Side-chain swaps in a nanobody against a DUF3037 domain-containing protein

The surface this nanobody covers, on a DUF3037 domain-containing protein from Actinomycetota, is made of a stretch of strand, neighboring helices and a loop, with charged side chains set among hydrophobic ones. All structures and binding effects described here are computed predictions, not experimental findings.

Target sequence: MRDVYEYAVIRVVPRVERGELINAGVVLYCQPRDYLCARVELDETRLHALDAHADVDGVRHALGAYELSCTTDAGPLGGEPLGSRFRWLTAPRSTIVQTGPVHAGLTADPGAELERLVARLVRSL

Starting nanobody: DVQLVESGGGLVQPGGSLRLSCAASGFTFSNYNMGWFRQAPGKEREFIGGIFVGSGYPYYAVSVKGRFTISRDNSKNTLYLQMNSLRPEDTAVYYCAAIDYSTAARPGRYQYWGQGTLVTVSS

A model of the two together, with the target as the first chain:
């Protein structure tokens, strides 16, 4: 049985005023399956190609907040329903770590779909 | 088959330090979020901290924040817990646990568990 899911790419924009970015993760929400998860993968070589002085530790910290907000009540969205967490995580922002637009699809397995999206959209070559 | 084996437990005086290790085998270590739990006699198992596979970012329960440090070495398939400024209330059996990063992210959903290592903090 396939259920509707939503996802967004997590992006790193090291110099927000320039608008150049790399994809560094995916956050995926599947309400029928009570599923919310983020997987991040930062390519430091690509990051430094955009900004040789990027704060890699700060970027990893900000990326970790997406993972934390999906997986525990210890994050800034603790106690919130999964849908509310997804909407907060994917709200438009002009920050160094932000998401792209929300997209929708159908899946029988949101965990497998998250892995496929990470492979296609975040991992390159 | 999957194994998580904790080591490094023992007796230590208050204010002391101890480093625990968790050797993992039987699964692709780089696909799993890892966590540390503890259980004191007569109490429920307590989550004390974890580390995300993607970011490598550790996070901690309030009771241990600032005193404990979690790290992972994917080349050695090993999770670490550095415990500093130990107190008698840290006395417990310490467990490492693993959960596939793509599994629904709720506490208590960890798939694999070690057998534990005893830490005793006593003067």
């Amino acid at each position: 049985m396939r259920d509707v899911y939503e996802y967004a790419v997590i992006r790193v924009v090291p110099r927000v005023e320039r608008g150049e970015l790399i994809n560094a993760g995916v956050v995926l929400y599947c309400q029928p399956r009570d599923y919310l998860c983020a997987r991040v993968e930062l390519d430091e070589t690509r990051l430094h190609a955009l900004d040789a002085h990027a704060d890699v530790d700060g970027v990893r910290h900000a990326l970790g907040a997406y993972e934390l907000s999906c997986t525990t009540d210890a994050g800034p969205l603790g106690g919130e329903p999964l849908g509310s967490r997804f909407r907060w995580l994917t709200a438009p922002r002009s920050t160094i770590v932000q998401t792209g637009p929300v997209h929708a699809g159908l899946t029988a397995d949101p965990g497998a779909e998250l892995e496929r999206l990470v492979a296609r959209l975040v991992r390159s070559l | 088959d999957v194994q998580l084996v904790e080591s490094g437990g023992g007796l230590v005086q208050p204010g002391g330090s101890l480093r625990l290790s968790c050797a993992a085998s039987g699964f692709t270590f780089s696909n799993y979020n890892m966590g540390w739990f503890r259980q004191a006699p007569g109490k429920e198992r307590e989550f004390i901290g974890g580390i995300f596979v993607g970011s490598g970012y550790p996070y901690y329960a309030v009771s241990v924040k600032g005193r404990f440090t979690i790290s992972r070495d994917n080349s050695k398939n090993t999770l670490y817990l550095q415990m500093n400024s130990l107190r008698p209330e840290d006395t417990a059996v310490y467990y490492c646990a693993a959960i596939d990063y793509s599994t629904a992210a709720r506490p208590g959903r960890y798939q694999y568990w070690g057998q534990g290592t005893l830490v005793t903090v006593s003067s």

Numbering is sequential along each chain rather than by an antibody scheme. At the start, the binder's CDR2 loop lies along a target helix: Phe52 rests on target Glu67, Leu68 and Thr71, Gly54 and Ser55 hydrogen-bond to Glu67, and Tyr57 and Tyr59 meet target His61 and Leu68, respectively. In CDR3, Tyr101 spans target Arg39 and Glu115, Ser102 touches target Tyr35 and Gly111, and Arg106 pairs with target Asp34. Each candidate is made from, and compared with, the working design, the best one so far.

1. As far as binding goes, p.Ser55Thr in CDR2 is predicted to be severely detrimental. Serine holds target Glu67 through both its backbone and its hydroxyl, whereas the threonine form cannot be placed reliably on the target. Threonine keeps a hydroxyl, so its extra methyl may be more than the site accommodates.

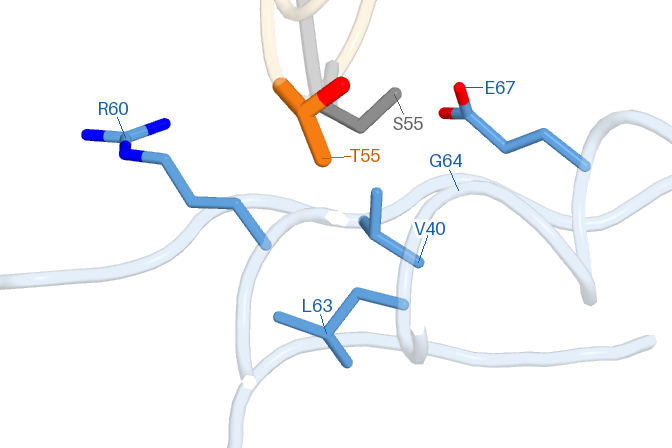
The p.Ser55Thr swap, with the old side chain gray, the new one orange, and target residues including Leu63, Gly64 and Glu67 blue. Here and below, any dashes link polar atoms that lie close in one sampled model; the discussion ignores those that don't recur across predictions.

2. In the model, p.Ser55Tyr renders the binder far less sticky toward the target. No dependable arrangement replaces the serine's hydrogen bonds to target Glu67. A ring adds bulk and carries the hydroxyl much farther from the backbone, which probably spoils that close approach.

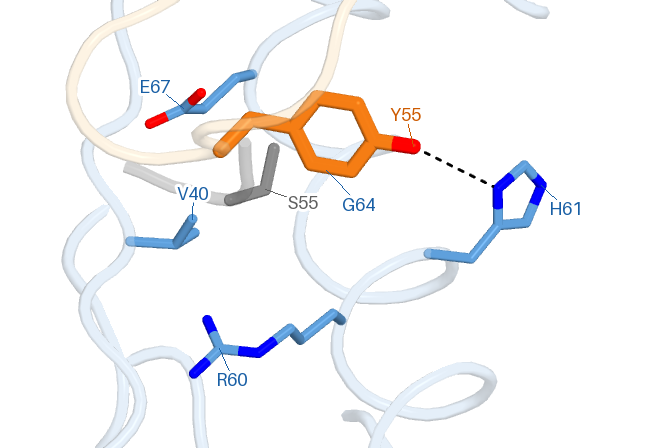
The p.Ser55Tyr swap beside target Arg60, His61, Gly64 and Glu67.

3. If you make p.Ala104Gln and p.Ala105Val together in CDR3, predicted binding goes up. Both alanines only graze the target. Gln104 now hydrogen-bonds to the backbone of target Leu36 and Cys70, while Val105 settles against target Thr71. The larger side chains seem to fill unused space, though their contributions cannot be separated here. Both enter the working design.

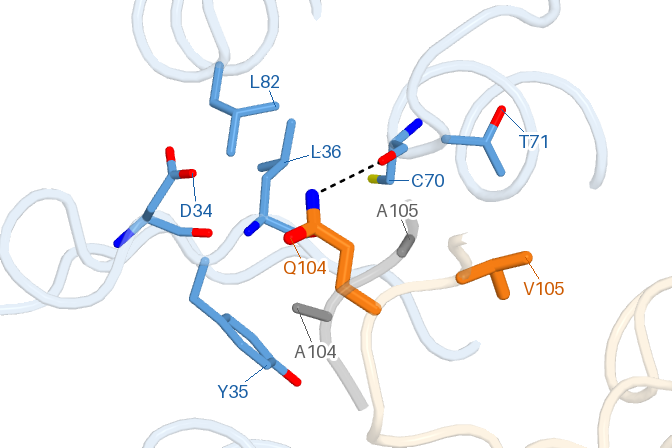
The p.Ala104Gln and p.Ala105Val swaps with target Tyr35, Leu36, Cys70 and Thr71.

4. Next is p.Ser55Thr on the updated working design, and predicted binding deteriorates sharply. Serine again has its hydrogen bonds to target Glu67, and threonine again leaves the binding mode uncertain. The added CDR3 contacts apparently do not make this CDR2 position more forgiving.

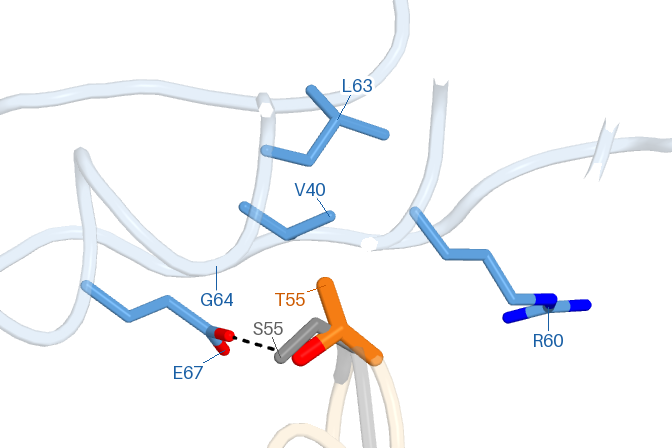
The p.Ser55Thr swap in the updated design, near target Val40, Leu63 and Glu67.

5. Against the target, the p.Tyr101Leu form is predicted to perform far worse than the working design. This CDR3 tyrosine lies against target Arg39 and Glu115, and with leucine no convincing complex emerges. A shorter, wholly nonpolar side chain is plausibly a poor partner for two charged neighbors.

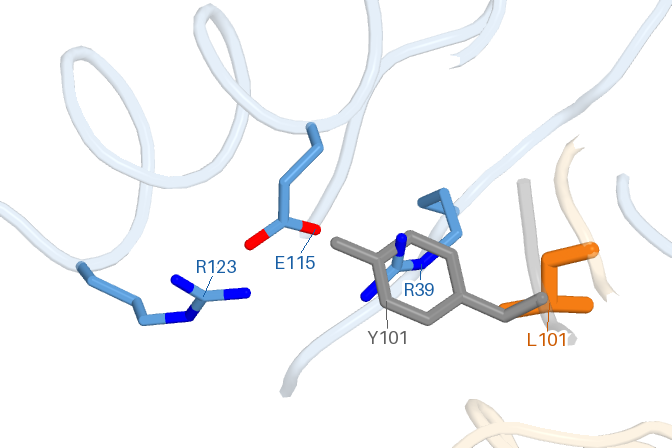
The p.Tyr101Leu swap with target Arg39, Glu115 and Arg123.

6. Taken alone, p.Gln104Ile is expected to make binding much less tight. Isoleucine leans on target Tyr35, but its side chain cannot supply the hydrogen bonds that glutamine makes to the backbone of target Leu36 and Cys70. This suggests that position 104 needs a polar tip as well as bulk.

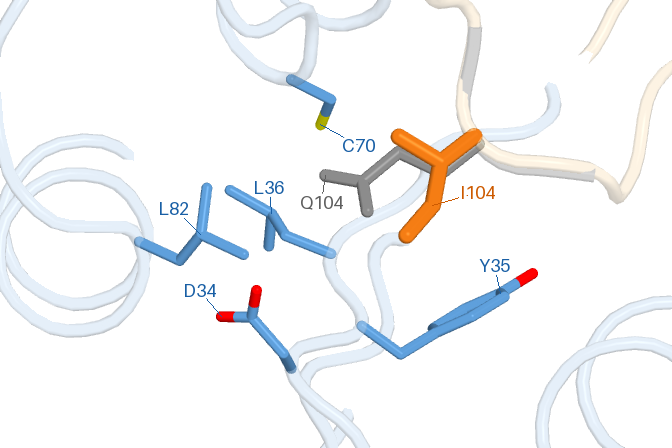
The p.Gln104Ile swap among target Tyr35, Leu36 and Cys70.

7. For modelled binding, p.Tyr59Val in CDR2 is strongly detrimental. Tyrosine covers target Leu68 and Ala74, while valine reaches only Leu68, and the binder shifts. Its Phe47 picks up Ala74 and its Ser55 and Tyr57 find target Arg60, but packing on target Gly64, Thr72 and Gly111 is lost. The long aromatic side chain may help set how the whole nanobody sits.

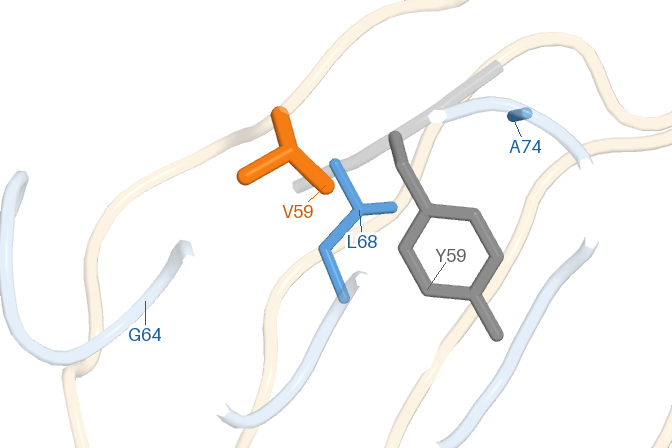
The p.Tyr59Val swap facing target Gly64, Leu68 and Ala74.

8. By prediction, p.Tyr101Asp leaves the binder far less sticky. Tyrosine's packing on target Arg39 and Glu115 gives way to a complex too uncertain to interpret. One might expect aspartate to pair with the arginine, but it is short, and it would also bring a negative charge near the glutamate.

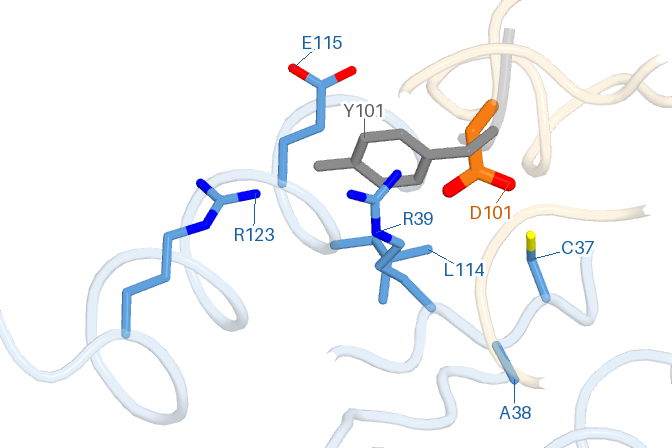
The p.Tyr101Asp variant laid onto the earlier design's pose, with target Arg39, Leu114 and Glu115.

9. Make p.Asp100His in CDR3, and computed binding goes up. Aspartate has no persistent contact with the target, whereas histidine rests on target Glu115. Binder Tyr101 also gains target Leu114, although binder Arg106 leaves target Thr72. The benefit may come from the added packing, from removing a negative charge near Glu115, or both. His100 is carried forward.

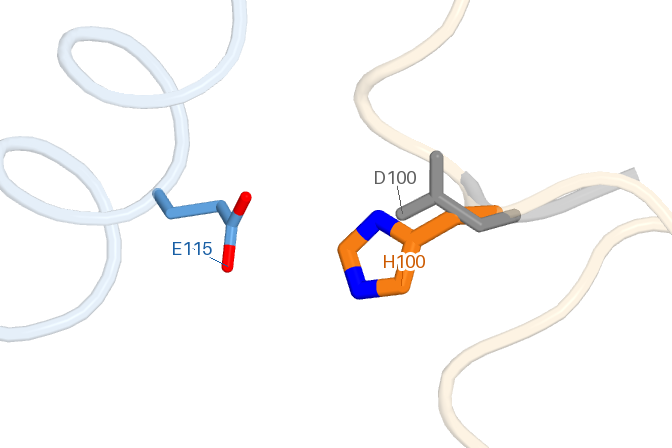
The p.Asp100His swap next to target Glu115.

10. With p.Tyr59Leu, predicted binding deteriorates greatly relative to the working design. Where tyrosine sits on target Leu68, leucine meets target His61 and Gly64, and the nanobody is repositioned. Binder Phe47 moves onto target Leu68, Thr72 and Ala74, while CDR3 loses contacts with target Tyr35, Leu114 and Glu115. As with valine, hydrophobicity alone seems insufficient to keep the binder seated.

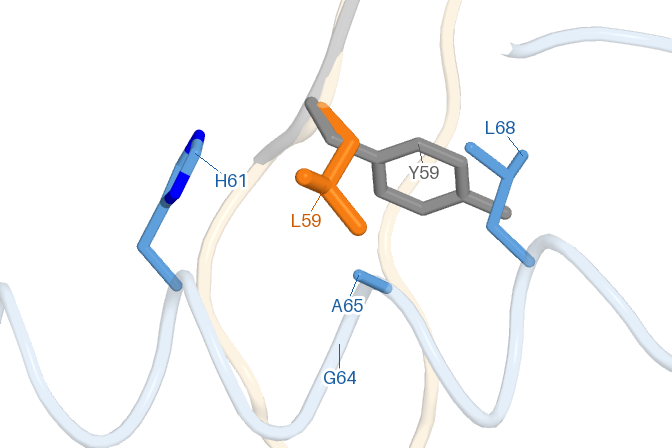
The p.Tyr59Leu swap, with the old binder laid onto the new pose beside target His61, Gly64 and Leu68.

11. The p.Gly54Ser form performs worse against the target in the prediction. Glycine's backbone hydrogen bond from CDR2 to target Glu67 is exchanged for packing on target Val40 and a bond to its backbone. Meanwhile, binder His100 and Tyr101 lose their respective contacts with target Glu115 and Leu114. Making room for even a small side chain here may loosen the fit of CDR3.

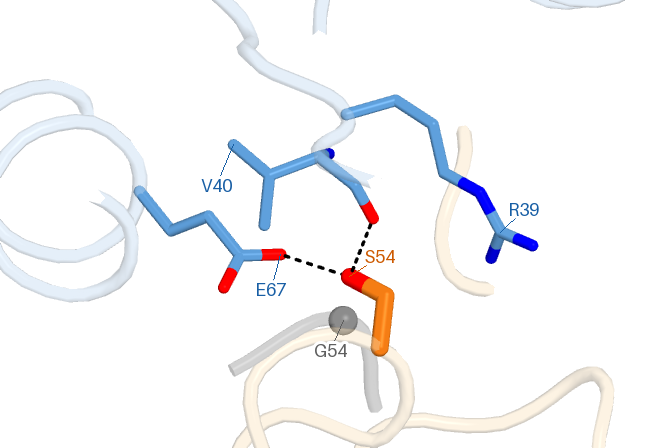
The p.Gly54Ser swap with target Arg39, Val40 and Glu67.

12. On its own, p.Tyr101Gln is expected to give binding about as tight as the working design's. Glutamine gives up packing on target Leu114 and Glu115, but stays against target Arg39 and hydrogen-bonds to it. Binder Ser102 also bonds to Arg39, binder Tyr59 gains target Ala74, and the binder's Gly54 backbone switches from target Glu67 to Arg60. Set beside leucine and aspartate, this suggests that reach and an uncharged polar tip are what count. Tyrosine stays.

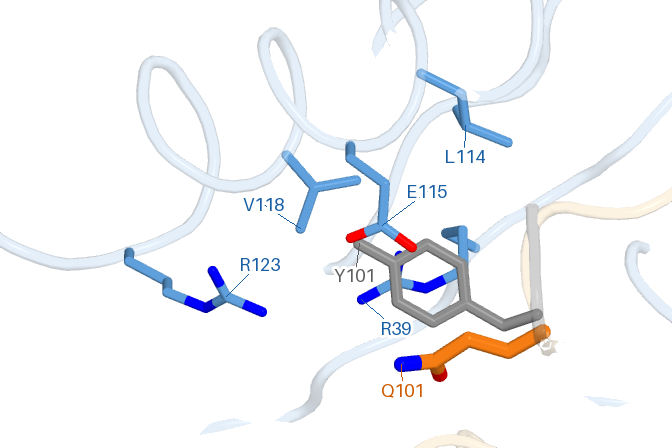
The p.Tyr101Gln swap among target Arg39, Leu114, Glu115 and Val118.

13. As far as predicted binding goes, p.Ser102Gln in CDR3 is about neutral. Serine hydrogen-bonds to target Tyr35 and Glu115 and touches Gly111. Glutamine instead lies on target Cys37 and Gly111, bonding to the latter's backbone. Gains elsewhere, including a bond from binder Asn31 to target Arg39, appear to offset the loss of binder His100's packing and Arg106's salt bridge. Serine is retained.

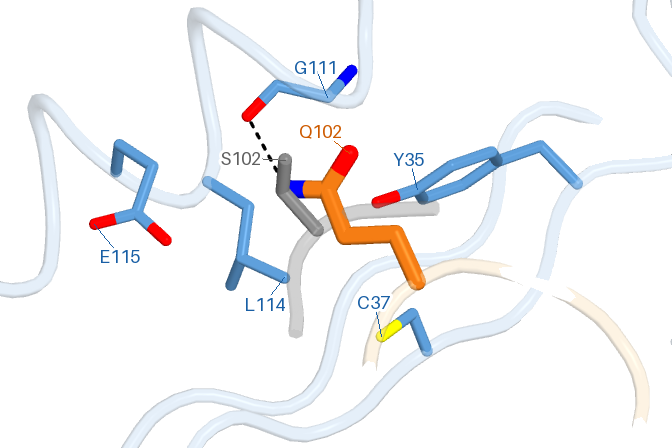
The p.Ser102Gln swap with target Tyr35, Cys37, Gly111 and Glu115.

14. In the model, p.Gly54Lys makes the binder much less sticky. The backbone bond to target Glu67 goes, and lysine lies along target Val40 and forms a salt bridge with Glu41. That looks attractive locally, but binder His100 and Tyr101 lose their packing on the target helix at Leu114 and Glu115. As with serine, a side chain here seems to be paid for in CDR3.

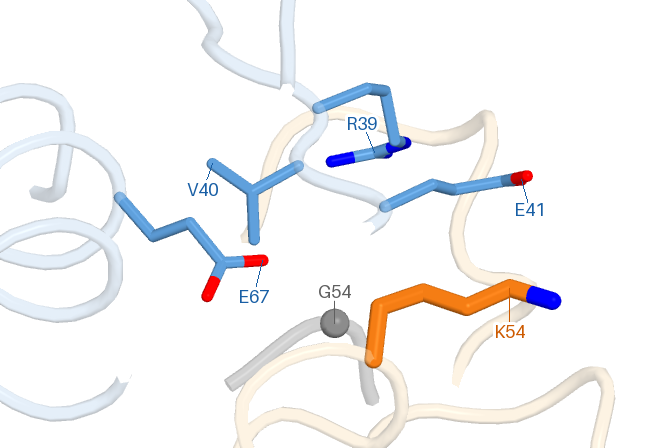
The p.Gly54Lys swap near target Val40, Glu41 and Glu67.

15. If you combine p.Phe52Trp and p.Gly54Trp in CDR2, predicted binding goes down steeply. Before the swaps, Phe52 covers target Glu67, Leu68 and Thr71, and the Gly54 backbone bonds to Glu67. Afterward there is no trustworthy placement of the binder. Crowding by the large rings is plausible, but neither swap can be blamed individually.

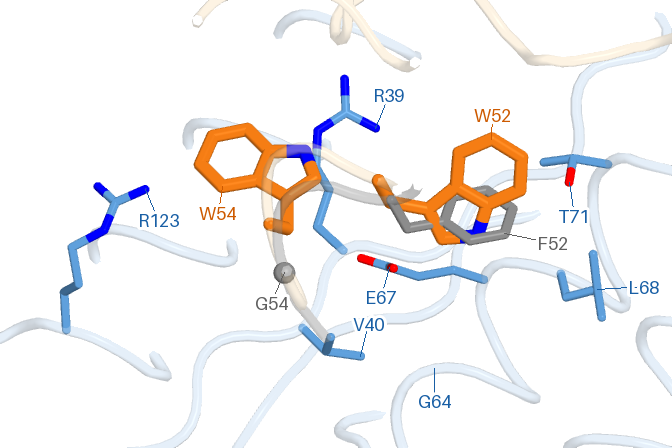
The p.Phe52Trp and p.Gly54Trp swaps with target Val40, Glu67, Leu68 and Thr71.

16. For p.Ser55Gln together with p.Arg106Gln, computed binding deteriorates drastically. The pair replaces the CDR2 serine that holds target Glu67 and the CDR3 arginine that engages both the charge and the backbone of target Asp34. No reliable complex results. The earlier swaps at position 55 make that site the natural suspect, but this candidate does not isolate it.

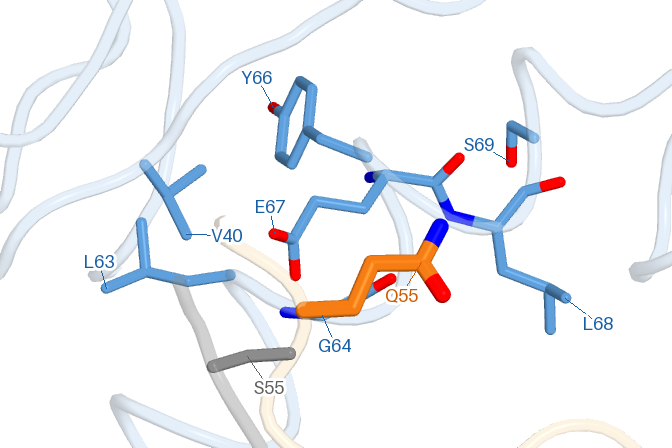
The p.Ser55Gln swap, with the variant laid onto the earlier design's pose near target Leu63, Gly64 and Glu67.

17. Against the target, the p.Arg106Asn form is predicted to perform on a par with the working design. Arginine's salt bridge and hydrogen bond to target Asp34 are traded for a hydrogen bond to target Thr72, and binder Tyr59 gains target Ala74. The salt bridge therefore looks replaceable, perhaps because another polar partner is within reach. Arginine remains in place.

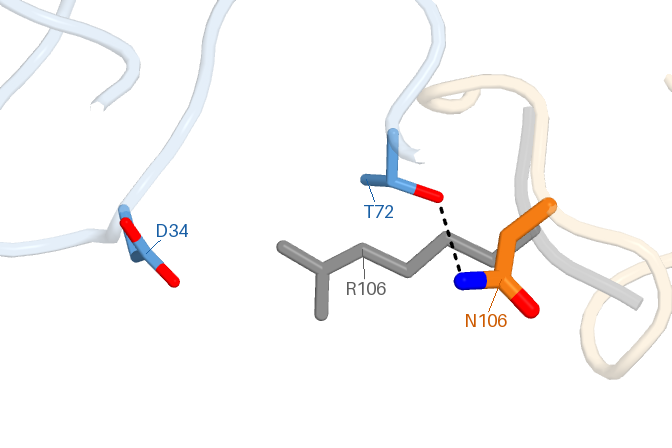
The p.Arg106Asn swap with target Asp34 and Thr72.

18. Taken alone, p.Val53Ala in CDR2 is expected to tighten binding. Valine only brushes target Arg39 and Glu67, and alanine only Arg39, while binder Gly54 loses its backbone bond to Glu67. The contacts do not explain the gain, though they suggest that this bond is dispensable. Ala53 joins the working design.

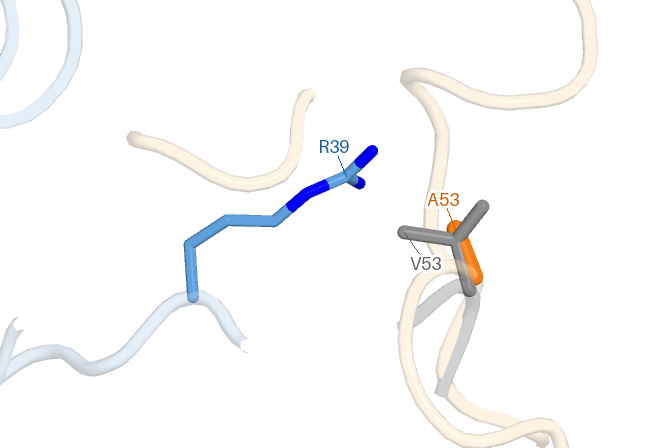
The p.Val53Ala swap beside target Arg39.

The best design overall carries p.Val53Ala, p.Asp100His, p.Ala104Gln and p.Ala105Val. It is predicted to bind far better than the starting nanobody, and its interface is modelled with confidence.

Final sequence: DVQLVESGGGLVQPGGSLRLSCAASGFTFSNYNMGWFRQAPGKEREFIGGIFAGSGYPYYAVSVKGRFTISRDNSKNTLYLQMNSLRPEDTAVYYCAAIHYSTQVRPGRYQYWGQGTLVTVSS

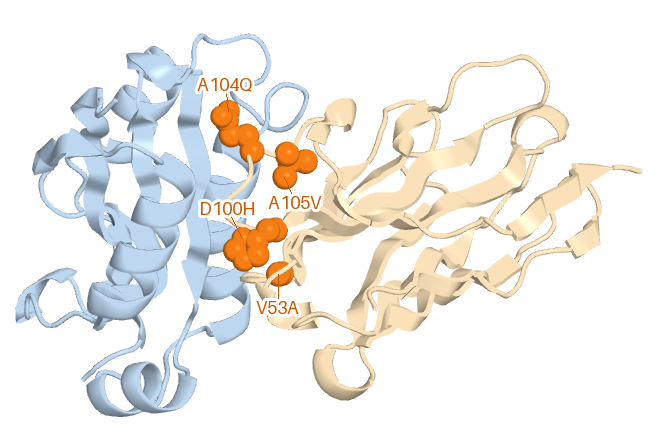
The whole final complex, with the target pale blue, the binder pale orange and the side chains that differ from the start as orange spheres.

The predictions favor a binder that keeps CDR2 and CDR3 seated together. In CDR2, the aromatic Phe52, Tyr57 and Tyr59 gather around target Leu68, and aliphatic replacements at 59 shift the binder at considerable cost. Between the rings, small residues are preferred: alanine at 53, glycine at 54, and serine at 55 to hydrogen-bond with target Glu67. CDR1 adds a backbone bond from Ser30 to target Arg39.

In CDR3, the predictions favor histidine over aspartate at 100, beside target Glu115, and a long, uncharged side chain with a polar tip at 101, either tyrosine or glutamine, against target Arg39. Position 104 is best served by an amide that reaches the target backbone, at Asp34 in the final complex, accompanied by Val105 on target Thr71. Positions 102 and 106 each tolerate another polar residue, glutamine and asparagine respectively. The swaps to avoid are those that add bulk at 54 or 55, shorten 59, put leucine or aspartate at 101, or strip the polar tip from 104. A new local contact, even a salt bridge, is not favored when it comes at the expense of the rest of the interface.